The target is a DUF3010 domain-containing protein from Gammaproteobacteria. Its binding site combines a strand edge with neighboring loops and helices, and the binder is a 78-residue miniprotein with three helices and a short strand.

Target sequence: MKIFAVELKGKEANLCLLSLKQGMFSIPDCRSQKLVLSDAFDNQQMRQFQKSFQKLIEDYQVEHVVIKTRETRGKHAGSAESFKMETAIQLIADLDVTFISNADIKEKLKRNPLSVDFRGTGLRQFQENAFVAGYAFLSK

Starting binder: HEEEEEEEELEIMKRLLRNALRQFPVEFSPEKLKKFEKFQKRLQELVEKGKSEEFYKEYEEFKKFVEELKKEYLKRNQ

Computed backbone of the complex, before any changes:
Amino acid sequence: MKIFAVELKGKEANLCLLSLKQGMFSIPDCRSQKLVLSDAFDNQQMRQFQKSFQKLIEDYQVEHVVIKTRETRGKHAGSAESFKMETAIQLIADLDVTFISNADIKEKLKRNPLSVDFRGTGLRQFQENAFVAGYAFLSK
Amino acid sequence: HEEEEEEEELEIMKRLLRNALRQFPVEFSPEKLKKFEKFQKRLQELVEKGKSEEFYKEYEEFKKFVEELKKEYLKRNQ
């Protein structure tokens, strides 16, 4: 199963392409590590964000998208842009989207400890949260 | 010519190392996971030391180990 794991933070969508086959976890090459939504009040930028994300899904033959959730209210709530990016992704036709919370990730990691050296993966540091969310989603 | 060949050889080793570091088993015993990690660590050391002949030998053993893991997975899921 090949997935795109996503962390939506501020004005950025941090991306991680992941695969699990025959008990082997892999990180395929991906041309994009991040997408940016500079102005969520600009309709063309919103459409371009959605189109750019859909293009990545198509080009990498992604089967499923996993989005790490965030708080909707309070001091630590996600940005308005993060929820607009989330909505744009959810509305892409024929795309399967699943949400994973920090609590879900913690529980999965308890059952399936992550022993990989992240620094050796070649992923950028800002992708780590997306990577861990995707790993947790793909783990039993 | 030798310097250019050494730089090309290093880039090939780095590419193979990156492929090895981007894989990891998740449905296997702790002993198999640790052995996999030892391969990755050894391959990284060999690239850092520029020991290409030893690197390719170790990389072939790594590939054999990956094939062993795939065979084990298939048997377990029959």
């Amino acid at each position: 199963m090949k997935i795109f794991a996503v962390e939506l933070k501020g004005k950025e969508a941090n991306l991680c392409l992941l695969s699990l086959k025959q008990g082997m976890f892999s990180i395929p090459d991906c041309r994009s590590q991040k997408l940016v939504l500079s102005d969520a009040f600009d309709n063309q930028q919103m459409r371009q964000f959605q189109k750019s994300f859909q293009k990545l899904i198509e080009d990498y033959q992604v089967e499923h998208v996993v989005i790490k959730t965030r708080e909707t209210r309070g001091k630590h709530a996600g940005s308005a842009e993060s929820f607009k990016m989330e909505t744009a992704i959810q509305l892409i036709a024929d795309l399967d989207v699943t949400f994973i919370s920090n609590a879900d990730i913690k529980e999965k990691l308890k059952r399936n400890p992550l022993s990989v050296d992240f620094r050796g993966t070649g992923l950028r540091q800002f992708q780590e949260n997306a990577f861990v969310a995707g790993y947790a989603f793909l783990s039993k | 010519h030798e310097e250019e060949e050494e730089e090309e050889e290093l880039e090939i080793m780095k590419r193979l190392l990156r492929n090895a570091l981007r894989q990891f088993p998740v449905e296997f015993s702790p002993e198999k996971l640790k052995k996999f990690e030892k391969f990755q660590k050894r391959l990284q050391e060999l690239v850092e030391k520029g020991k290409s002949e030893e690197f390719y030998k170790e990389y072939e053993e790594f590939k054999k180990f990956v094939e062993e893991l795939k065979k084990e997975y298939l048997k377990r899921n029959q």

All structures and binding effects here are computed predictions, not experimental measurements. Each step mutates the incumbent, meaning the best binder so far. Residues belong to the binder unless labelled as the target's.

## Step 1: Position 21

Q: L21, in the first helix, only grazes target G120 and T121. What does L to Y at position 21 do?

A: Predicted affinity is higher, and this design becomes the incumbent. Y21 rests against target D117 and G120, while R18 gains contact with target T121 and G122. The larger ring probably covers surface that leucine hardly reaches.

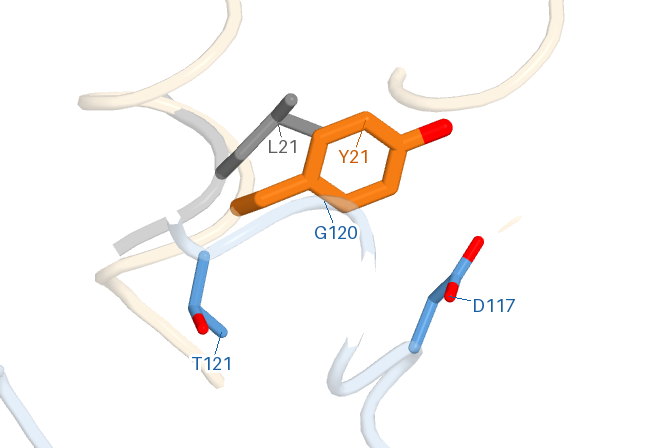
L to Y at position 21, with the old side chain gray, the new one orange, and target D117, G120 and T121 blue. Throughout, dashed lines are the polar contacts of just the one model drawn; a bond that most other predictions lack is treated as absent in the text.

## Step 2: Positions 18 and 21

Q: R18 touches target T121 and G122, and Y21 touches target D117 and G120. How do R to Q at position 18 and Y to T at position 21 fare?

A: The calculation disfavors them. Q18 merely brushes target D29, and T21 hydrogen-bonds to the target G120 backbone, apparently too little to replace the lost packing.

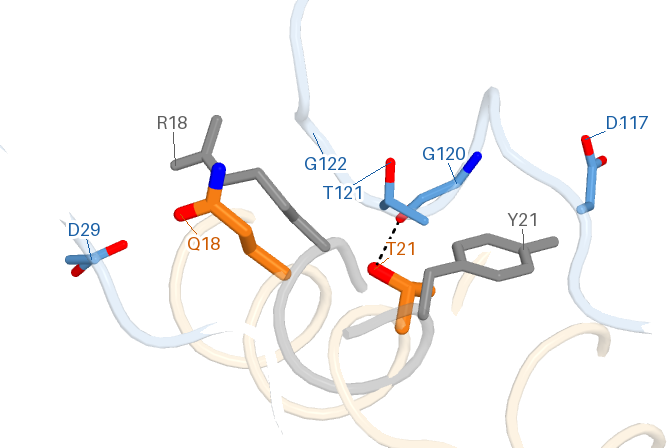
The mutations at positions 18 and 21, with target D29, D117 and G120 to G122.

## Step 3: Positions 22 and 24

Q: R22 pairs backbones with target I27, forms a salt bridge with target D29 and hydrogen-bonds to the target T121 backbone. F24 pairs backbones with target F25 and nestles among target F25, V116, F131 and Y135. What follows from R to H at position 22 and F to Q at position 24?

A: Predicted affinity is far lower. No reliable bound arrangement emerges, and the loss cannot be assigned to either mutation alone.

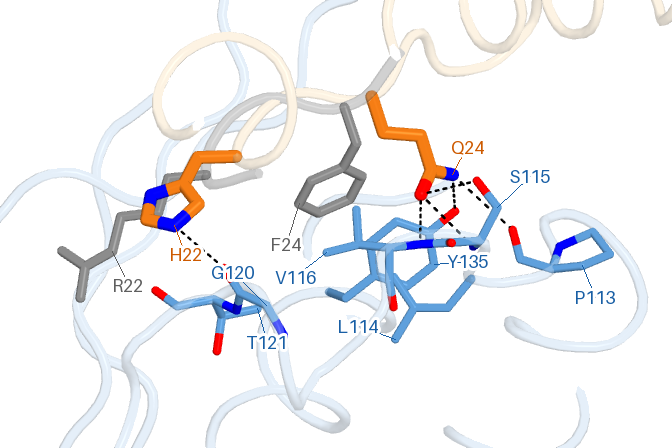
The mutations at positions 22 and 24, with target V116, T121 and Y135.

## Step 4: Positions 66 and 73

Q: In the third helix, V66 grazes target M24 and Y73 lies against target Q22 and G23. What about V to L at position 66 with Y to N at position 73?

A: The pair is predicted to be damaging. L66 still hardly reaches target M24, and Q23 loses contact with it. N73 hydrogen-bonds to the target G23 backbone. The contacts single out no cause.

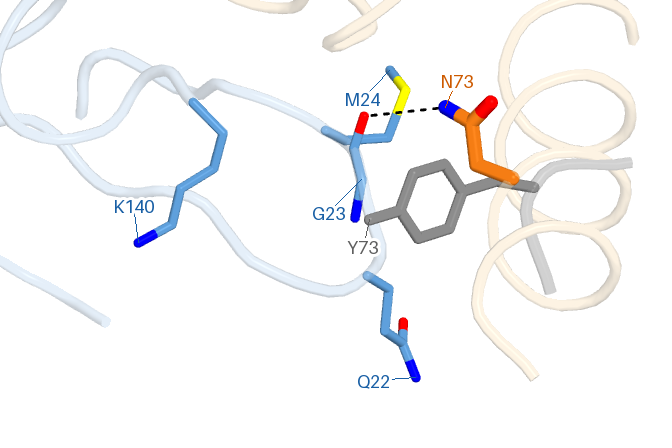
Y to N at position 73, with target Q22, G23 and M24.

## Step 5: Positions 22 and 23

Q: R22 engages target I27, D29 and T121, while Q23 touches target M24. What happens with R to E at position 22 and Q to I at position 23?

A: The calculation strongly disfavors this design and cannot place it reliably. Glutamate may repel the acidic target D29, though isoleucine could also contribute.

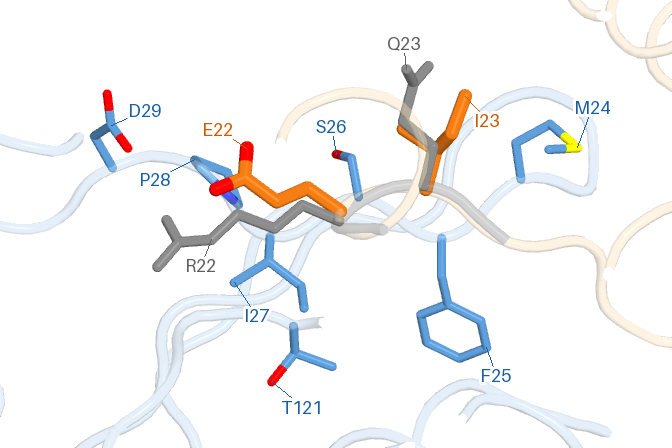
The mutations at positions 22 and 23, with target M24, I27 and D29.

## Step 6: Positions 22 and 24

Q: R22 reaches target I27, D29 and T121, and F24 meets target F25, V116, F131 and Y135. How do R to S at position 22 and F to Y at position 24 fare?

A: Predicted affinity is much lower. Both backbone pairings survive, and Y24 hydrogen-bonds to target S115 while leaving target F131. S22 lacks arginine's salt bridge and packing, and R18 loses its contacts too, suggesting a loosened first helix.

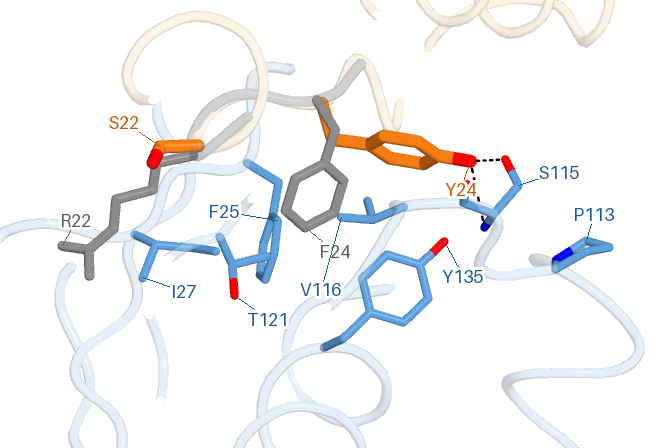
The mutations at positions 22 and 24, with target F25, I27, S115 and T121.

## Step 7: Positions 27 and 73

Q: Loop residue E27 touches target K140, and Y73 touches target Q22 and G23. What comes of E to A at position 27 with Y to N at position 73?

A: They are predicted to be damaging. N73 hydrogen-bonds to the backbone of target Q22 and G23, but A27 makes no lasting contact. Removing a negative charge near lysine may cost some attraction.

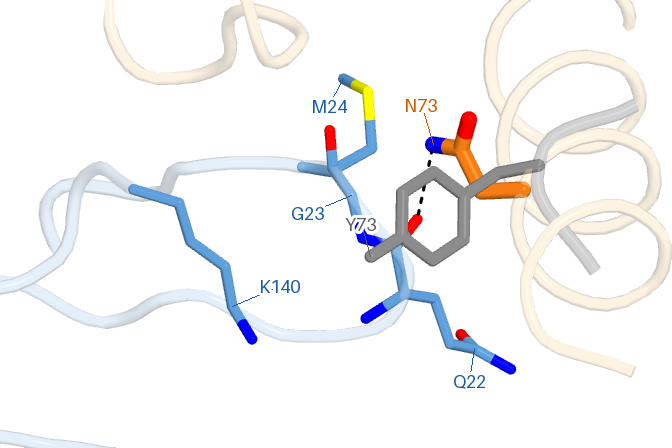
Y to N at position 73, with target Q22, G23 and K140.

## Step 8: Position 24

Q: F24 sits among target F25, V116, F131 and Y135. What does F to V at position 24 do?

A: It is predicted to be tolerated, with little change, and the incumbent stays. V24 keeps the backbone pairing and contact with target F25 and V116. Valine suits strands, and reaching target F131 and Y135 appears dispensable here.

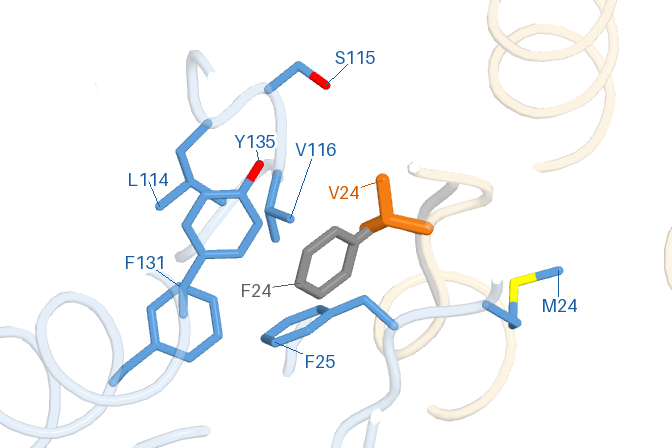
F to V at position 24, with target F25, V116, F131 and Y135.

## Step 9: Positions 18 and 77

Q: R18 lies on target T121 and G122, while N77 has no regular partner. What about R to S at position 18 and N to Y at position 77?

A: Predicted affinity is lower. Y77 hydrogen-bonds to target K140, but S18 disengages. As in step 2, shortening R18 may sacrifice useful packing, although neither step isolates it.

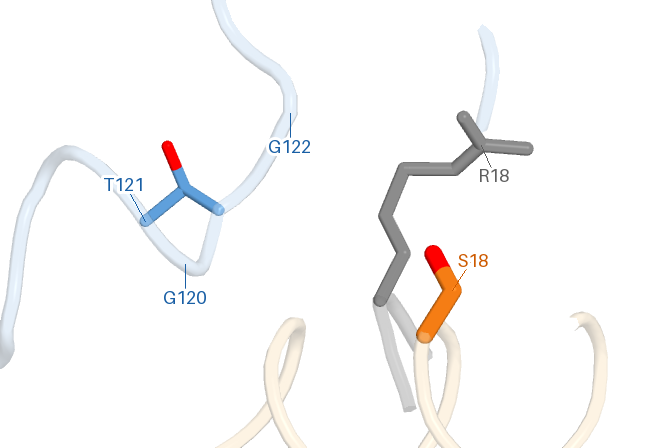
R to S at position 18, with target G120, T121 and G122.

## Step 10: Positions 24 and 28

Q: F24 occupies the hydrophobic patch around target F25, and F28 covers target G23. What follows from F to V at position 24 with F to M at position 28?

A: The combination is predicted to be highly damaging. V24 sits as in step 8, while M28 finds no stable contact. Since valine alone is tolerated, the loss points to M28 or the combination. A flat ring probably fits well against glycine's exposed backbone.

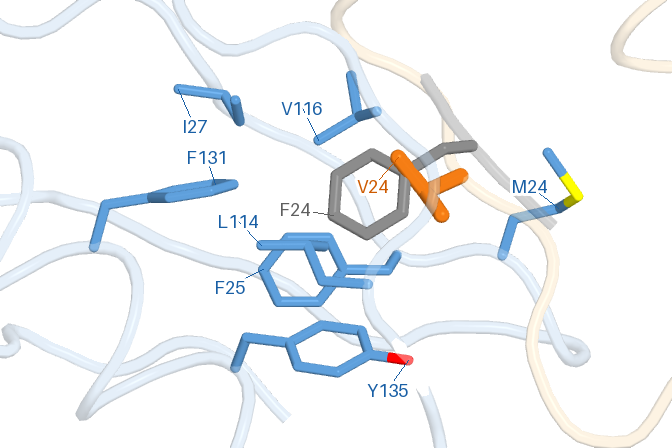
F to V at position 24, with target F25, V116 and Y135.

## Step 11: Position 22

Q: R22 lies along target I27 and T121 and pairs its charge with target D29. How does R to Y at position 22 fare?

A: Predicted affinity is far lower, with no dependable bound structure. This single mutation isolates R22, whose flexible reach and positive charge tyrosine apparently cannot replace.

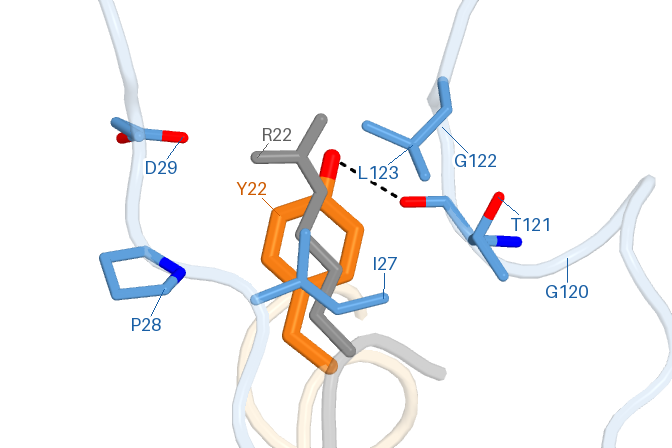
R to Y at position 22, with target I27, D29 and T121.

## Step 12: Position 73

Q: Y73 rests on target Q22 and G23. What does Y to N at position 73 do alone?

A: Predicted affinity is about the same, so the incumbent stays. N73 still touches target Q22, now joined by K70. The losses in steps 4 and 7 therefore seem to require the accompanying mutations.

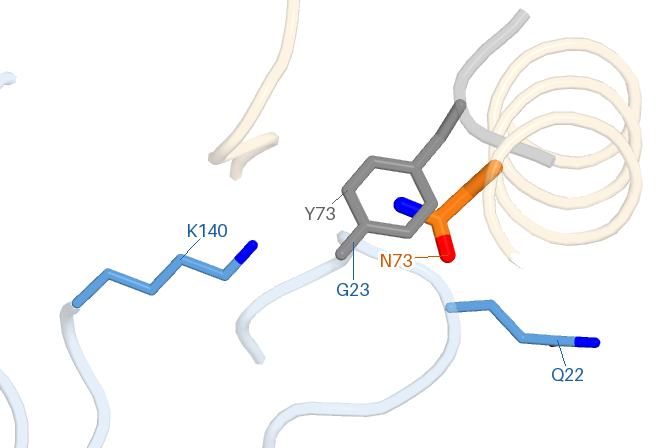
Y to N at position 73, with target Q22, G23 and K140.

## Step 13: Position 70

Q: K70, in the third helix, leans on target M24. What happens with K to H at position 70?

A: It is disfavored by the calculation. H70 keeps that contact and hydrogen-bonds to the target Q22 backbone, while Y21 gains packing and Q23 leaves target M24. These changes do not readily explain the result.

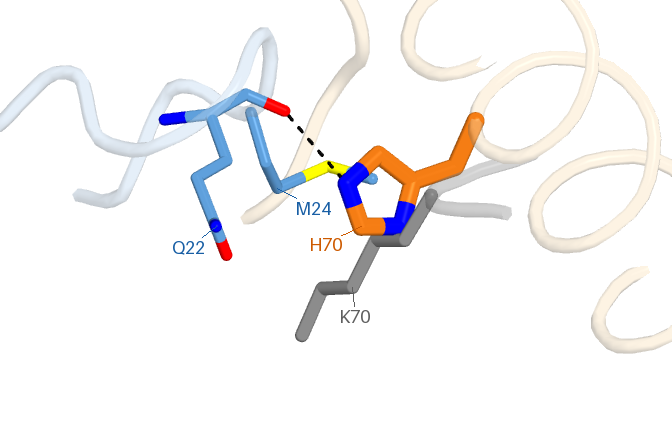
K to H at position 70, with target Q22 and M24.

## Step 14: Position 21

Q: Y21 covers target D117 and G120. What about Y to S at position 21?

A: The mutation is predicted to be damaging. S21 scarcely reaches target G120, and R18 loses the contacts gained in step 1. The ring may both pack directly and help seat R18.

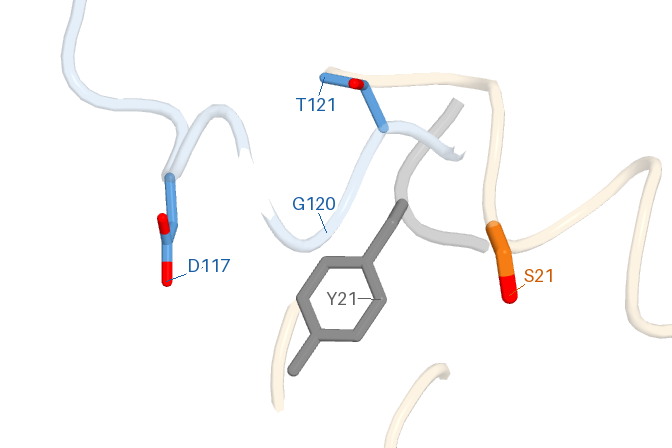
Y to S at position 21, with target D117, G120 and T121.

## Step 15: Positions 27 and 69

Q: E27 touches target K140, and L69 brushes target M24. How do E to Q at position 27 and L to R at position 69 fare?

A: Predicted affinity is lower. Neither new residue holds a target contact. Losing the negative charge may matter, as in step 7, or arginine may disturb the binder's own packing.

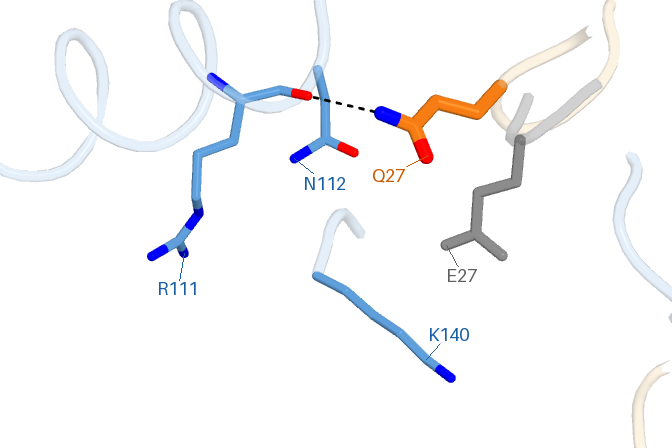
E to Q at position 27, with target R111, N112 and K140.

## Step 16: Position 26

Q: V26, in the loop after the strand, pairs backbones with target G23 and touches target F25. What does V to M at position 26 do?

A: It is predicted to be advantageous and joins the incumbent. M26 keeps the backbone bond and reaches target L20, F25, Y135, L138 and S139. E27 also pairs with target G23, while F24 leaves target F131. The longer, flexible side chain probably fills a largely hydrophobic pocket.

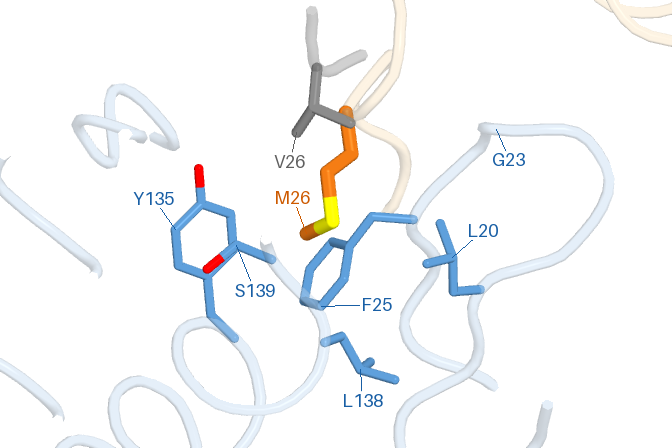
V to M at position 26, with target L20, F25, Y135, L138 and S139.

## Step 17: Positions 11 and 24

Q: E11, in the first helix, has no lasting target contact, and F24 now touches target F25, V116 and Y135. What follows from E to R at position 11 with F to Y at position 24?

A: The calculation favors the pair, and both are kept. Y24 retains target F25 and V116, trading contact with target Y135 for a hydrogen bond to target S115. R11 stays off the interface. The hydroxyl may help, as may the altered charge, but their effects are not separated.

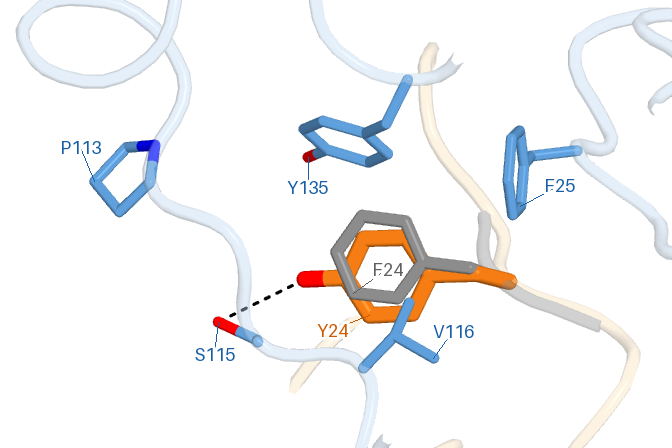
F to Y at position 24, with target F25, S115, V116 and Y135.

## The resulting binder

The best design has far higher predicted affinity than the start. It carries E to R at position 11, L to Y at position 21, F to Y at position 24 and V to M at position 26.

Final binder: HEEEEEEEELRIMKRLLRNAYRQYPMEFSPEKLKKFEKFQKRLQELVEKGKSEEFYKEYEEFKKFVEELKKEYLKRNQ

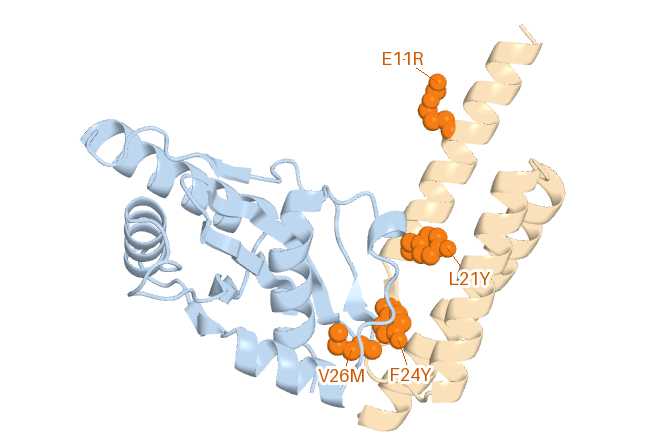
The final complex, with the target pale blue, the binder pale orange and the mutated side chains as orange spheres.

## What this target wants

The predictions favor a binder that pairs its backbone with target G23, F25 and I27, anchored by arginine at position 22 beside target D29. They also favor tyrosine over smaller residues at position 21, and a long hydrophobic methionine at position 26. Position 24 accepts phenylalanine, valine or, alongside R11, tyrosine, all resting on target F25 and V116. Position 73 tolerates asparagine.

Above all, avoid replacing R22, since every design without it has far lower predicted affinity. Histidine at position 70 is also disfavored, and paired mutations suggest keeping the aromatic F28, the long R18 and the acidic E27. Avoid counting on a new hydrogen bond alone, as several designs gain one yet lose predicted affinity.